# Nanobody swaps against bacterial carbonic anhydrase

Target, bacterial carbonic anhydrase: MSHGKFASLITCMDGRVQNAGNEFMKKTFNVDYVDVITEPGPNKILSENNLNAIVDNIYKRVDVSVFSHGSDVIAVAGHYDCAGNPVNKETQDIQTANAAKLIKAKFPDKKVIGLWIDKDFKTAEIIYTAE

Starting nanobody, numbered sequentially along the chain: QVQLVESGGGLVRTGGSLRLSCAASGSTSSILAMKWYRQAPGLQREWIATIYRKGKVKYASSVEGRFTGSRENEETVYLYLNNLEPEDTAVYYCEVRVMYTAADYWGQGTQVTVSS

Structure prediction before any mutation:
């Protein structure tokens, strides 16, 4: 039996951002659970649009979230002070938006957003919504 | 490996209807959803509909109300194209995602031509 609603969150493995990302998704989209898919700086990784095993594995985990758990919302996040993507917010937001566009192309019937998790590691904001 | 064959395309007049089909063969047991896309000359490929394993169908706003997707069985889906307009002229493609493979599988496409 289904036991609640899920959303999918692609975010950095950085432990400081996990609570902020999860709580934002739960509250904003009224979901019970968040499937968390991590890499170091996944906004950069996906925005580069390379064919490689890391990118393939990200999408395999999104497939589980969407098709097995029924997630209708997919987020990709950047964050302050990311070791895997050590660039400023302005550059990260461009990468995050590009990653969201690429995710939307693969999951055209889903809501896809880009997030920024700020320097307090508590505040998250939507910086892009893919069309 | 999964192979997809689309069929049912053709030439119709404005206001006409067609039924497209997509048949999957090969290792089909893990197919998650079957999707319809189209590509008009000189344009980017456009998502039209997703037909989920359990029968739910989601549509792009451009075709909602005119096109109907349905699942015949685990390997075969249809797309009913109604009230066709010249702007619907395109090659229509079927695509599947298969769990745990990272692979997208595409058919060869079937041509739909809508004349004035």
């Amino acid at each position: 039996m289904s036991h609640g609603k899920f959303a999918s969150l692609i975010t950095c493995m950085d432990g400081r951002v996990q609570n902020a990302g999860n709580e934002f998704m739960k509250k904003t989209f009224n979901v019970d659970y968040v499937d968390v898919i991590t890499e170091p700086g996944p906004n950069k990784i996906l925005s580069e649009n390379n064919l490689n095993a890391i990118v393939d594995n990200i999408y395999k985990r999104v497939d589980v979230s969407v098709f097995s758990h029924g997630s209708d919302v997919i987020a990709v996040a950047g964050h302050y002070d990311c070791a895997g993507n050590p660039v400023n917010k302005e550059t990260q937001d461009i990468q995050t938006a590009n990653a969201a566009k690429l995710i939307k192309a693969k999951f055209p019937d889903k809501k896809v957003i880009g997030l920024w998790i700020d320097k307090d590691f508590k505040t998250a904001e939507i910086i892009y919504t893919a069309e | 490996q999964v192979q997809l064959v689309e069929s049912g395309g053709g030439l119709v007049r404005t206001g006409g209807s067609l039924r497209l089909s997509c048949a999957a063969s090969g290792s089909t047991s893990s197919i998650l959803a079957m999707k319809w896309y189209r590509q008009a000359p000189g344009l980017q490929r456009e998502w039209i509909a997703t037909i989920y394993r359990k029968g739910k169908v989601k549509y792009a706003s451009s075709v909602e109300g005119r096109f109907t997707g349905s699942r015949e069985n685990e390997e075969t889906v249809y797309l009913y194209l109604n009230n066709l307009e010249p702007e619907d002229t395109a090659v229509y493609y079927c695509e599947v995602r298969v769990m745990y493979t990272a692979a997208d599988y595409w058919g060869q496409g079937t041509q739909v031509t809508v004349s004035s």

All structures and binding effects described here are computed predictions, not measurements.

## The CDR1 and CDR2 contacts

What does swapping the nanobody's K to V at position 35 do?

Prediction: It is expected to reduce affinity sharply. K35 in CDR1 hydrogen-bonds to the backbone of target K106, which valine's short, nonpolar side chain cannot do. The mutant has no reliable binding pose.

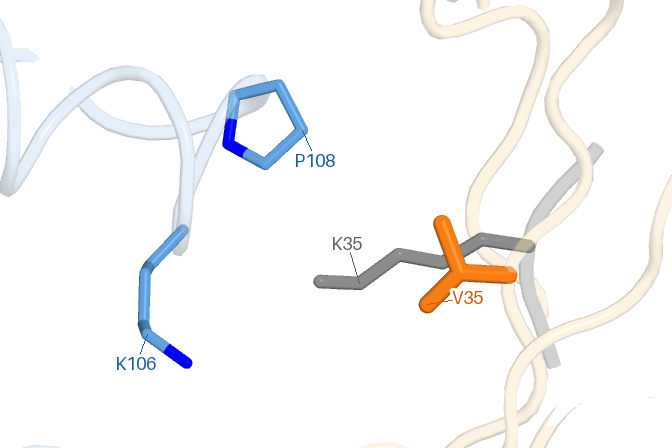
K to V at position 35 near target K106 and P108, with the old side chain gray, the new one orange and target residues blue. Dashes in these pictures mark polar contacts in a single prediction; some don't hold up in repeat predictions, and the text doesn't count them.

What about K to D at position 35, Y to M at 52 and K to N at 58?

Prediction: A large drop in affinity is expected. In CDR2, Y52 rests on target F67 and hydrogen-bonds to D109 and K110, while K58 forms salt bridges with target D72 and D109. The swaps remove the ring and both positive charges, and no dependable pose emerges.

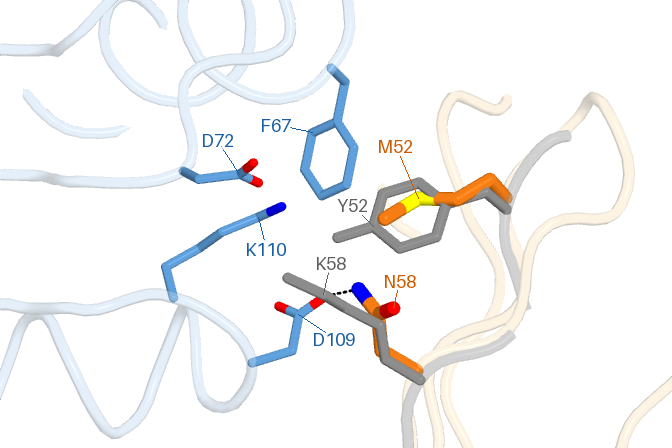
The swaps at 52 and 58, with target F67, D72, D109 and K110.

How does a mutant fare with Y to L at position 52, R to E at 97 and T to A at 101?

Prediction: It is expected to reduce affinity greatly. R97 in CDR3 pairs with target D63, so glutamate may bring repulsion, while leucine lacks Y52's hydroxyl. T101 only grazes target K60. With the pose uncertain, no single swap can be blamed.

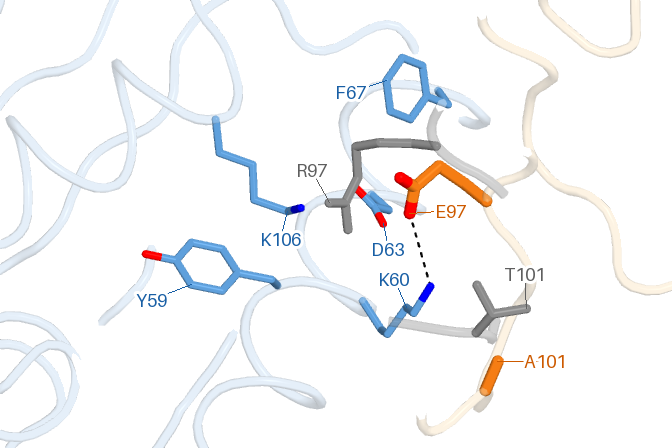
The swaps at 97 and 101, with target K60, D63 and K106.

What follows from L to I at position 32 and Y to F at both 52 and 100?

Prediction: Expected affinity falls steeply, with no trustworthy pose. Binder L32 lies against target D63 and F67, and binder Y100 against target V64. These swaps look conservative, but isoleucine branches differently and phenylalanine cannot make Y52's side-chain hydrogen bonds.

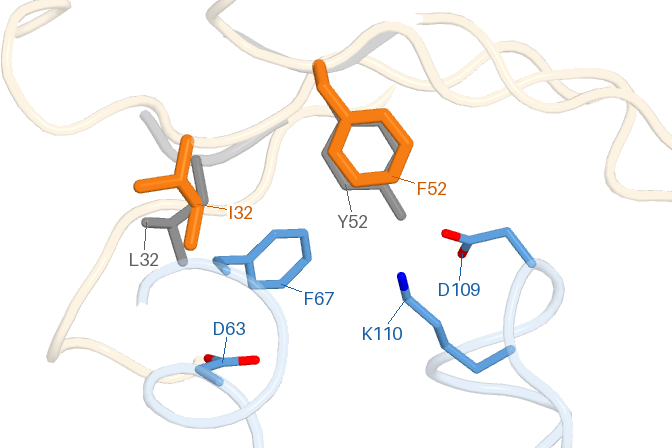
The swaps at 32 and 52, with target D63, F67, D109 and K110.

And L to F at position 32 with D to G at 104?

Prediction: The pair is expected to reduce affinity severely. Glycine gives up the salt bridge from CDR3's D104 to target K106, and a ring at 32 might crowd target F67, though the pose is too uncertain to tell.

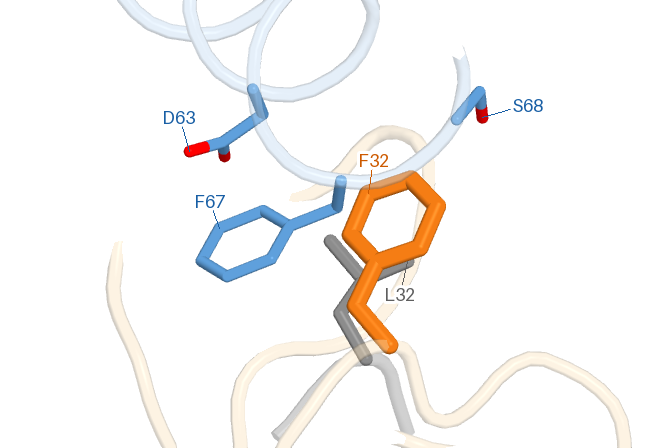
L to F at position 32, with target D63, F67 and S68.

What happens with Y to Q at position 52 and K to Q at 58?

Prediction: Much lower affinity is expected, without a credible pose. Glutamine can hydrogen-bond, but offers neither a ring for target F67 nor a charge for target D72 and D109.

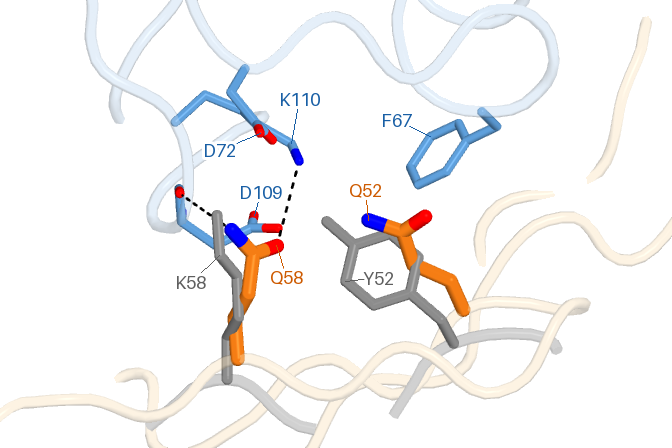
The swaps at 52 and 58, with target F67, D72, D109 and K110.

What does A to D at position 33 do?

Prediction: It is expected to leave affinity about unchanged and is not kept. Like alanine, the aspartate touches target F67, but its charge sits near target D109. Binder R97 gains contact with target F107, perhaps offsetting the loss of K35's bond to target K106 and Y52's contacts with target F67 and K110.

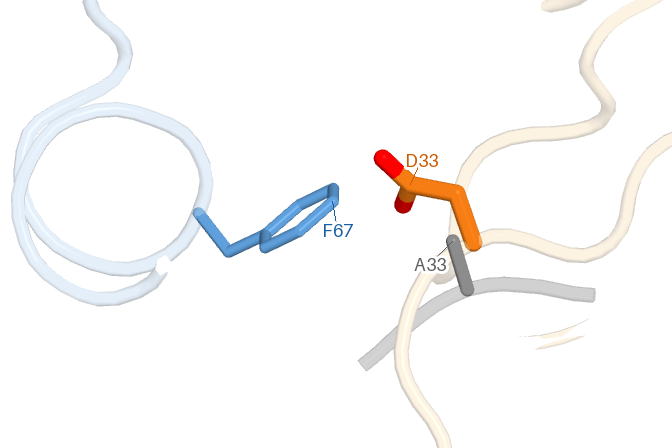
A to D at position 33, with target F67.

## Around target D63 and F67

What comes of R to F at position 97, Y to G at 100 and T to S at 101?

Prediction: These CDR3 swaps are expected to reduce affinity heavily. They remove both the charge paired with target D63 and the ring against target V64, and the mutant finds no convincing pose.

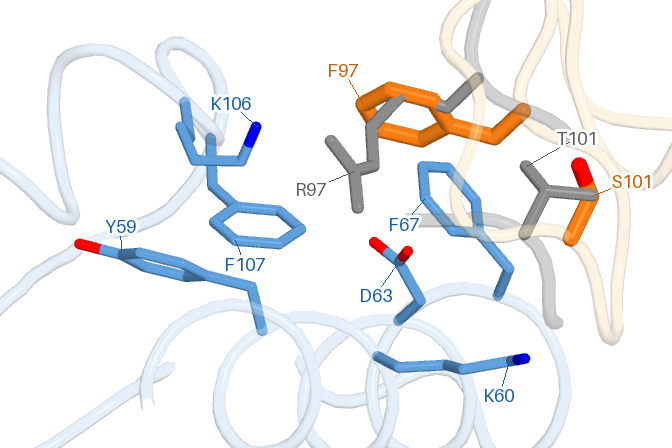
The swaps at 97 and 101, with target K60, D63, F67 and K106.

How about K to R at position 58 with R to K at 97?

Prediction: Affinity is expected to fall a long way. Both charges survive, yet no reliable pose does, suggesting that side-chain shape matters in reaching target D109 or D63.

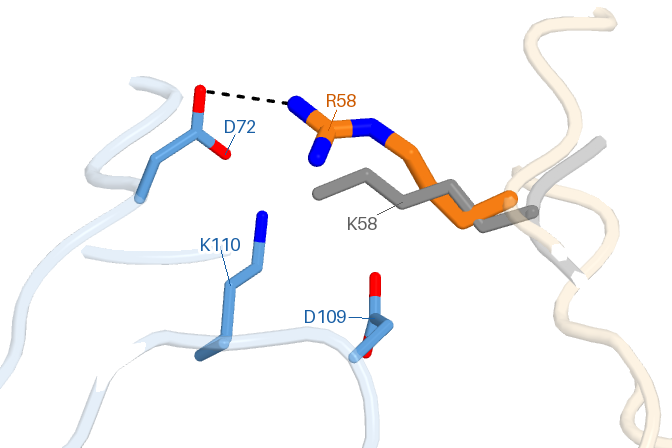
K to R at position 58, with target D72, D109 and K110.

What is the effect of L to R at position 32?

Prediction: This swap is expected to enhance affinity greatly, and the mutant becomes the current lead. R32 keeps leucine's contact with target F67 but leaves D63. In CDR3, M99 now settles against target V64 and F67, and R97 against target F107. Arginine forms no salt bridge here, so the gain may come from better packing nearby.

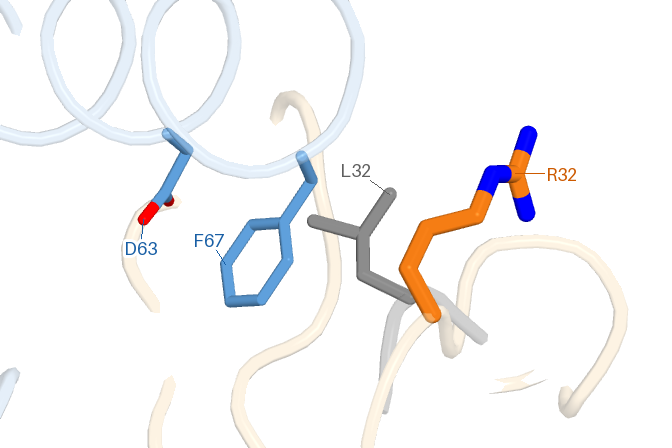
L to R at position 32, with target D63 and F67.

## The target's 105–110 stretch

Building on R32, what do T to P at position 50, T to N at 101 and D to S at 104 do?

Prediction: They are expected to reduce affinity markedly, with no dependable pose. In the current lead, T50 in CDR2 hydrogen-bonds to target D109. Proline cannot donate that bond, and serine drops the salt bridge to target K106.

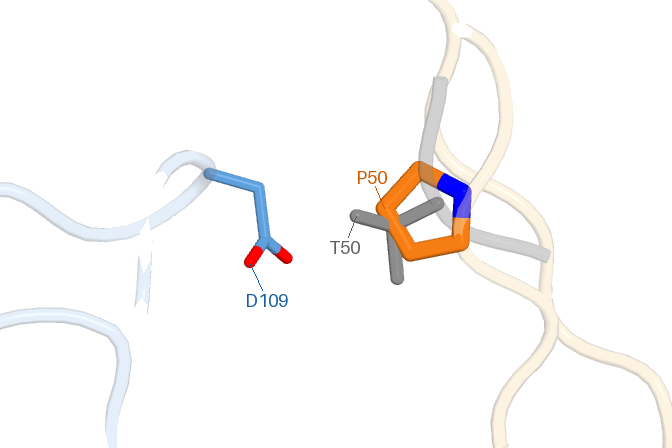
T to P at position 50, with target D109.

What about A to F at position 33, K to R at 58 and Y to Q at 100?

Prediction: A major loss of affinity is expected. Phenylalanine may be too bulky where A33 meets target F67, and arginine may fit target D109 less well. Binder Y100 now only brushes the target. The mutant's pose is too uncertain to separate these effects.

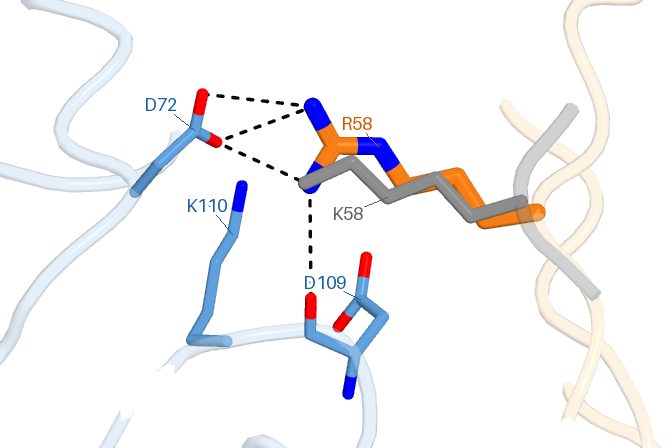
K to R at position 58, with target D72, D109 and K110.

What does D to Q at position 104 do alone?

Prediction: It is expected to reduce affinity drastically. Neutral glutamine cannot keep the salt bridge to target K106, and no reliable pose remains, suggesting that the current lead depends on that pairing.

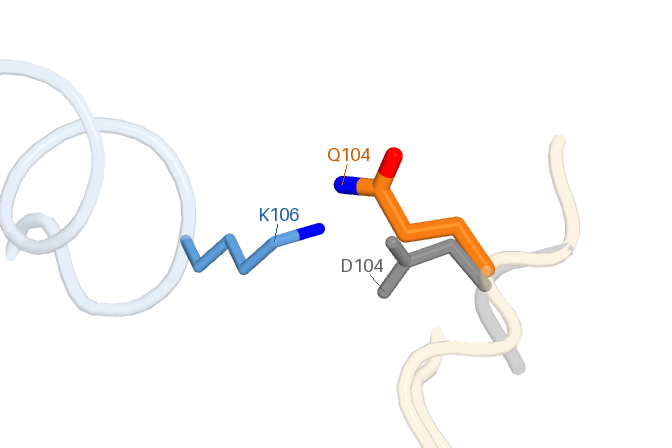
D to Q at position 104, laid onto the earlier design's pose, with target K106.

## CDR3 and its neighbors

How does M to F at position 99 fare?

Prediction: Expected affinity stays about level, so the current lead stands. The ring keeps methionine's contacts with target V64 and F67 and adds D63. Binder Y100 draws closer to target K60, D63 and V64, but binder A33 loses target F67. The extra contacts bring no clear benefit.

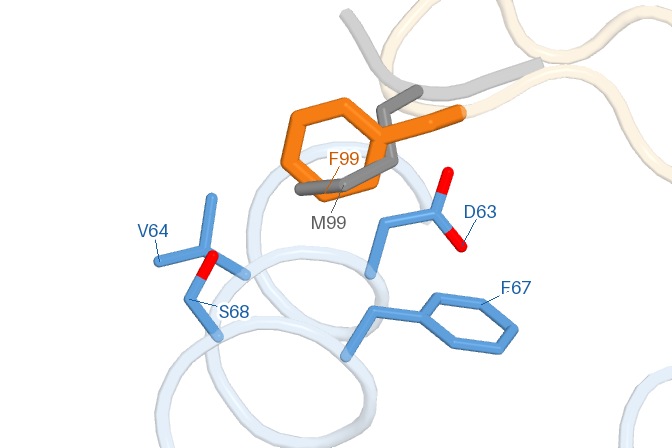
M to F at position 99, with target D63, V64, F67 and S68.

What follows from K to I at position 35, Y to N at 52 and R to Q at 97?

Prediction: The combination is expected to reduce affinity steeply, with no credible pose. It removes the amine bonded to target K106, the ring against target F67 and D109, and the charge facing target D63.

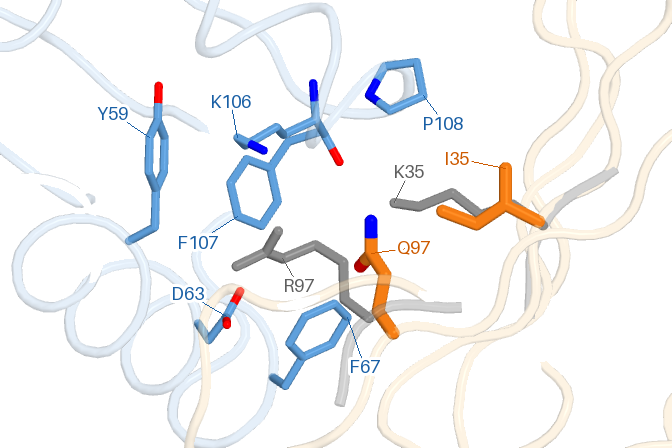
The swaps at 35 and 97, laid onto the earlier design's pose, with target D63, K106, F107 and P108.

And R to M at position 32 with Y to F at both 52 and 100?

Prediction: Far lower affinity is expected. M32 still touches target F67, and F100 lies against target V64. F52, however, loses target F67 and the hydrogen bonds to D109 and K110, barely reaching D109. That points to tyrosine's hydroxyl, although losing R32 may also matter.

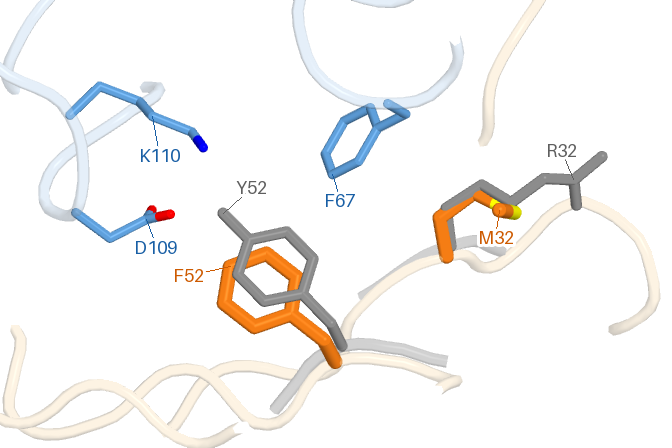
The swaps at 32 and 52, with target F67, D109 and K110.

What do V to K at position 98, M to F at 99 and Y to G at 100 do together?

Prediction: They are expected to enhance affinity, making this mutant the current lead. F99 covers target D63, V64 and F67, and G100's backbone hydrogen-bonds to D63, which K98, like valine, only grazes. Binder A102 gains a backbone bond to target D56 and contact with Y59, and binder R97 leans on target K106. Binder K58 loses its links to target D72 and the D109 backbone.

Since F99 alone was neutral, the gain seems to need another of these swaps. Glycine may let the loop settle closer, though it also appeared in the unsuccessful mutant that lacked R97.

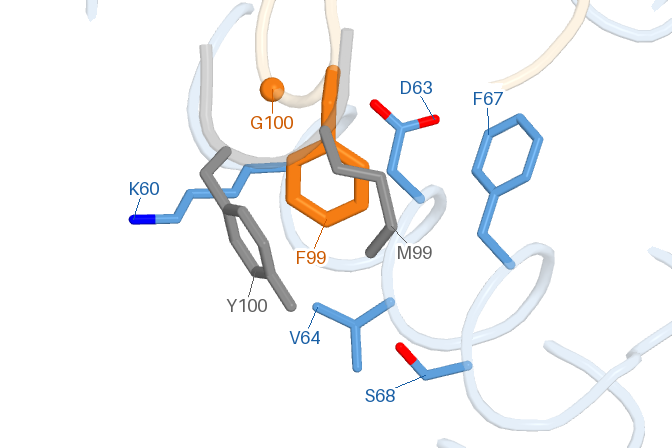
The swaps at 99 and 100, with target K60, D63, V64 and F67.

How do T to K at position 101 and D to Q at 104 fare?

Prediction: The pair is expected to enhance affinity and is kept. Where threonine barely reached the target, K101 forms a salt bridge with target D56. Q104 trades its predecessor's salt bridge for packing on target K106 and a hydrogen bond to the backbone of target A105, which framework Y37 also bonds to. Binder K58 gains a salt bridge to target D109, while binder A102 loses a backbone bond to target K106. Q104 alone fared badly earlier, so it probably relies on K101 or the remodelled CDR3.

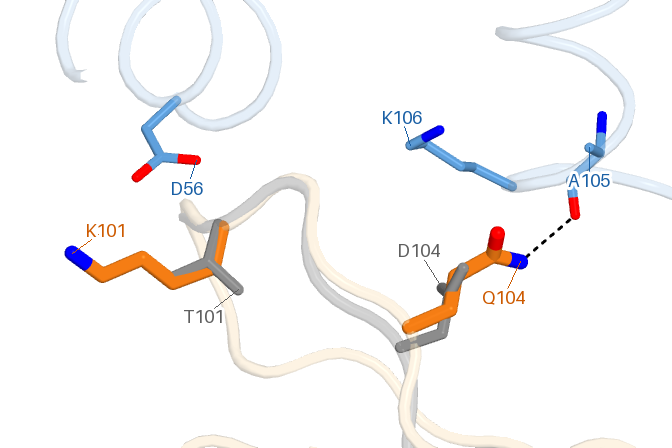
The swaps at 101 and 104, with target D56, A105 and K106.

## What the target wants

This last mutant is the best overall, with a confidently modelled interface and far higher expected affinity than the start. It carries R32, K98, F99, G100, K101 and Q104.

Final sequence: QVQLVESGGGLVRTGGSLRLSCAASGSTSSIRAMKWYRQAPGLQREWIATIYRKGKVKYASSVEGRFTGSRENEETVYLYLNNLEPEDTAVYYCEVRKFGKAAQYWGQGTQVTVSS

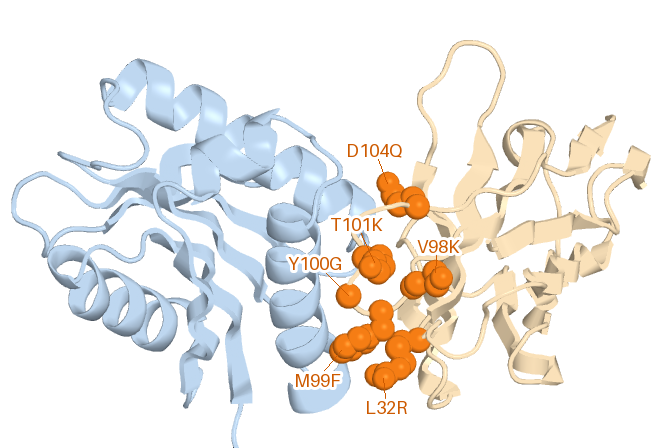
The final complex, with the target pale blue, the binder pale orange and side chains that differ from the start as orange spheres.

Along the target's helix from D56 to F67, the predictions favor positive binder side chains facing the acids, K101 at D56 and R97 at D63, and packing around target F67 from binder R32, A33, Y52 and F99. R32 is the only swap that helps when tested alone. Glycine at 100 suits the remodelled loop.

Along the target's 105–110 stretch, they favor hydrogen-bond donors, binder K35, Y37 and Q104, for the backbone. Binder Y52 and K58 supply a hydroxyl and a positive charge for target D109, with W47 and T50 packed alongside.

The predictions argue against replacing binder K35, Y52, K58 or R97, even conservatively, though only K35 is tested alone. They also discourage removing the acid at 104 without the accompanying CDR3 swaps.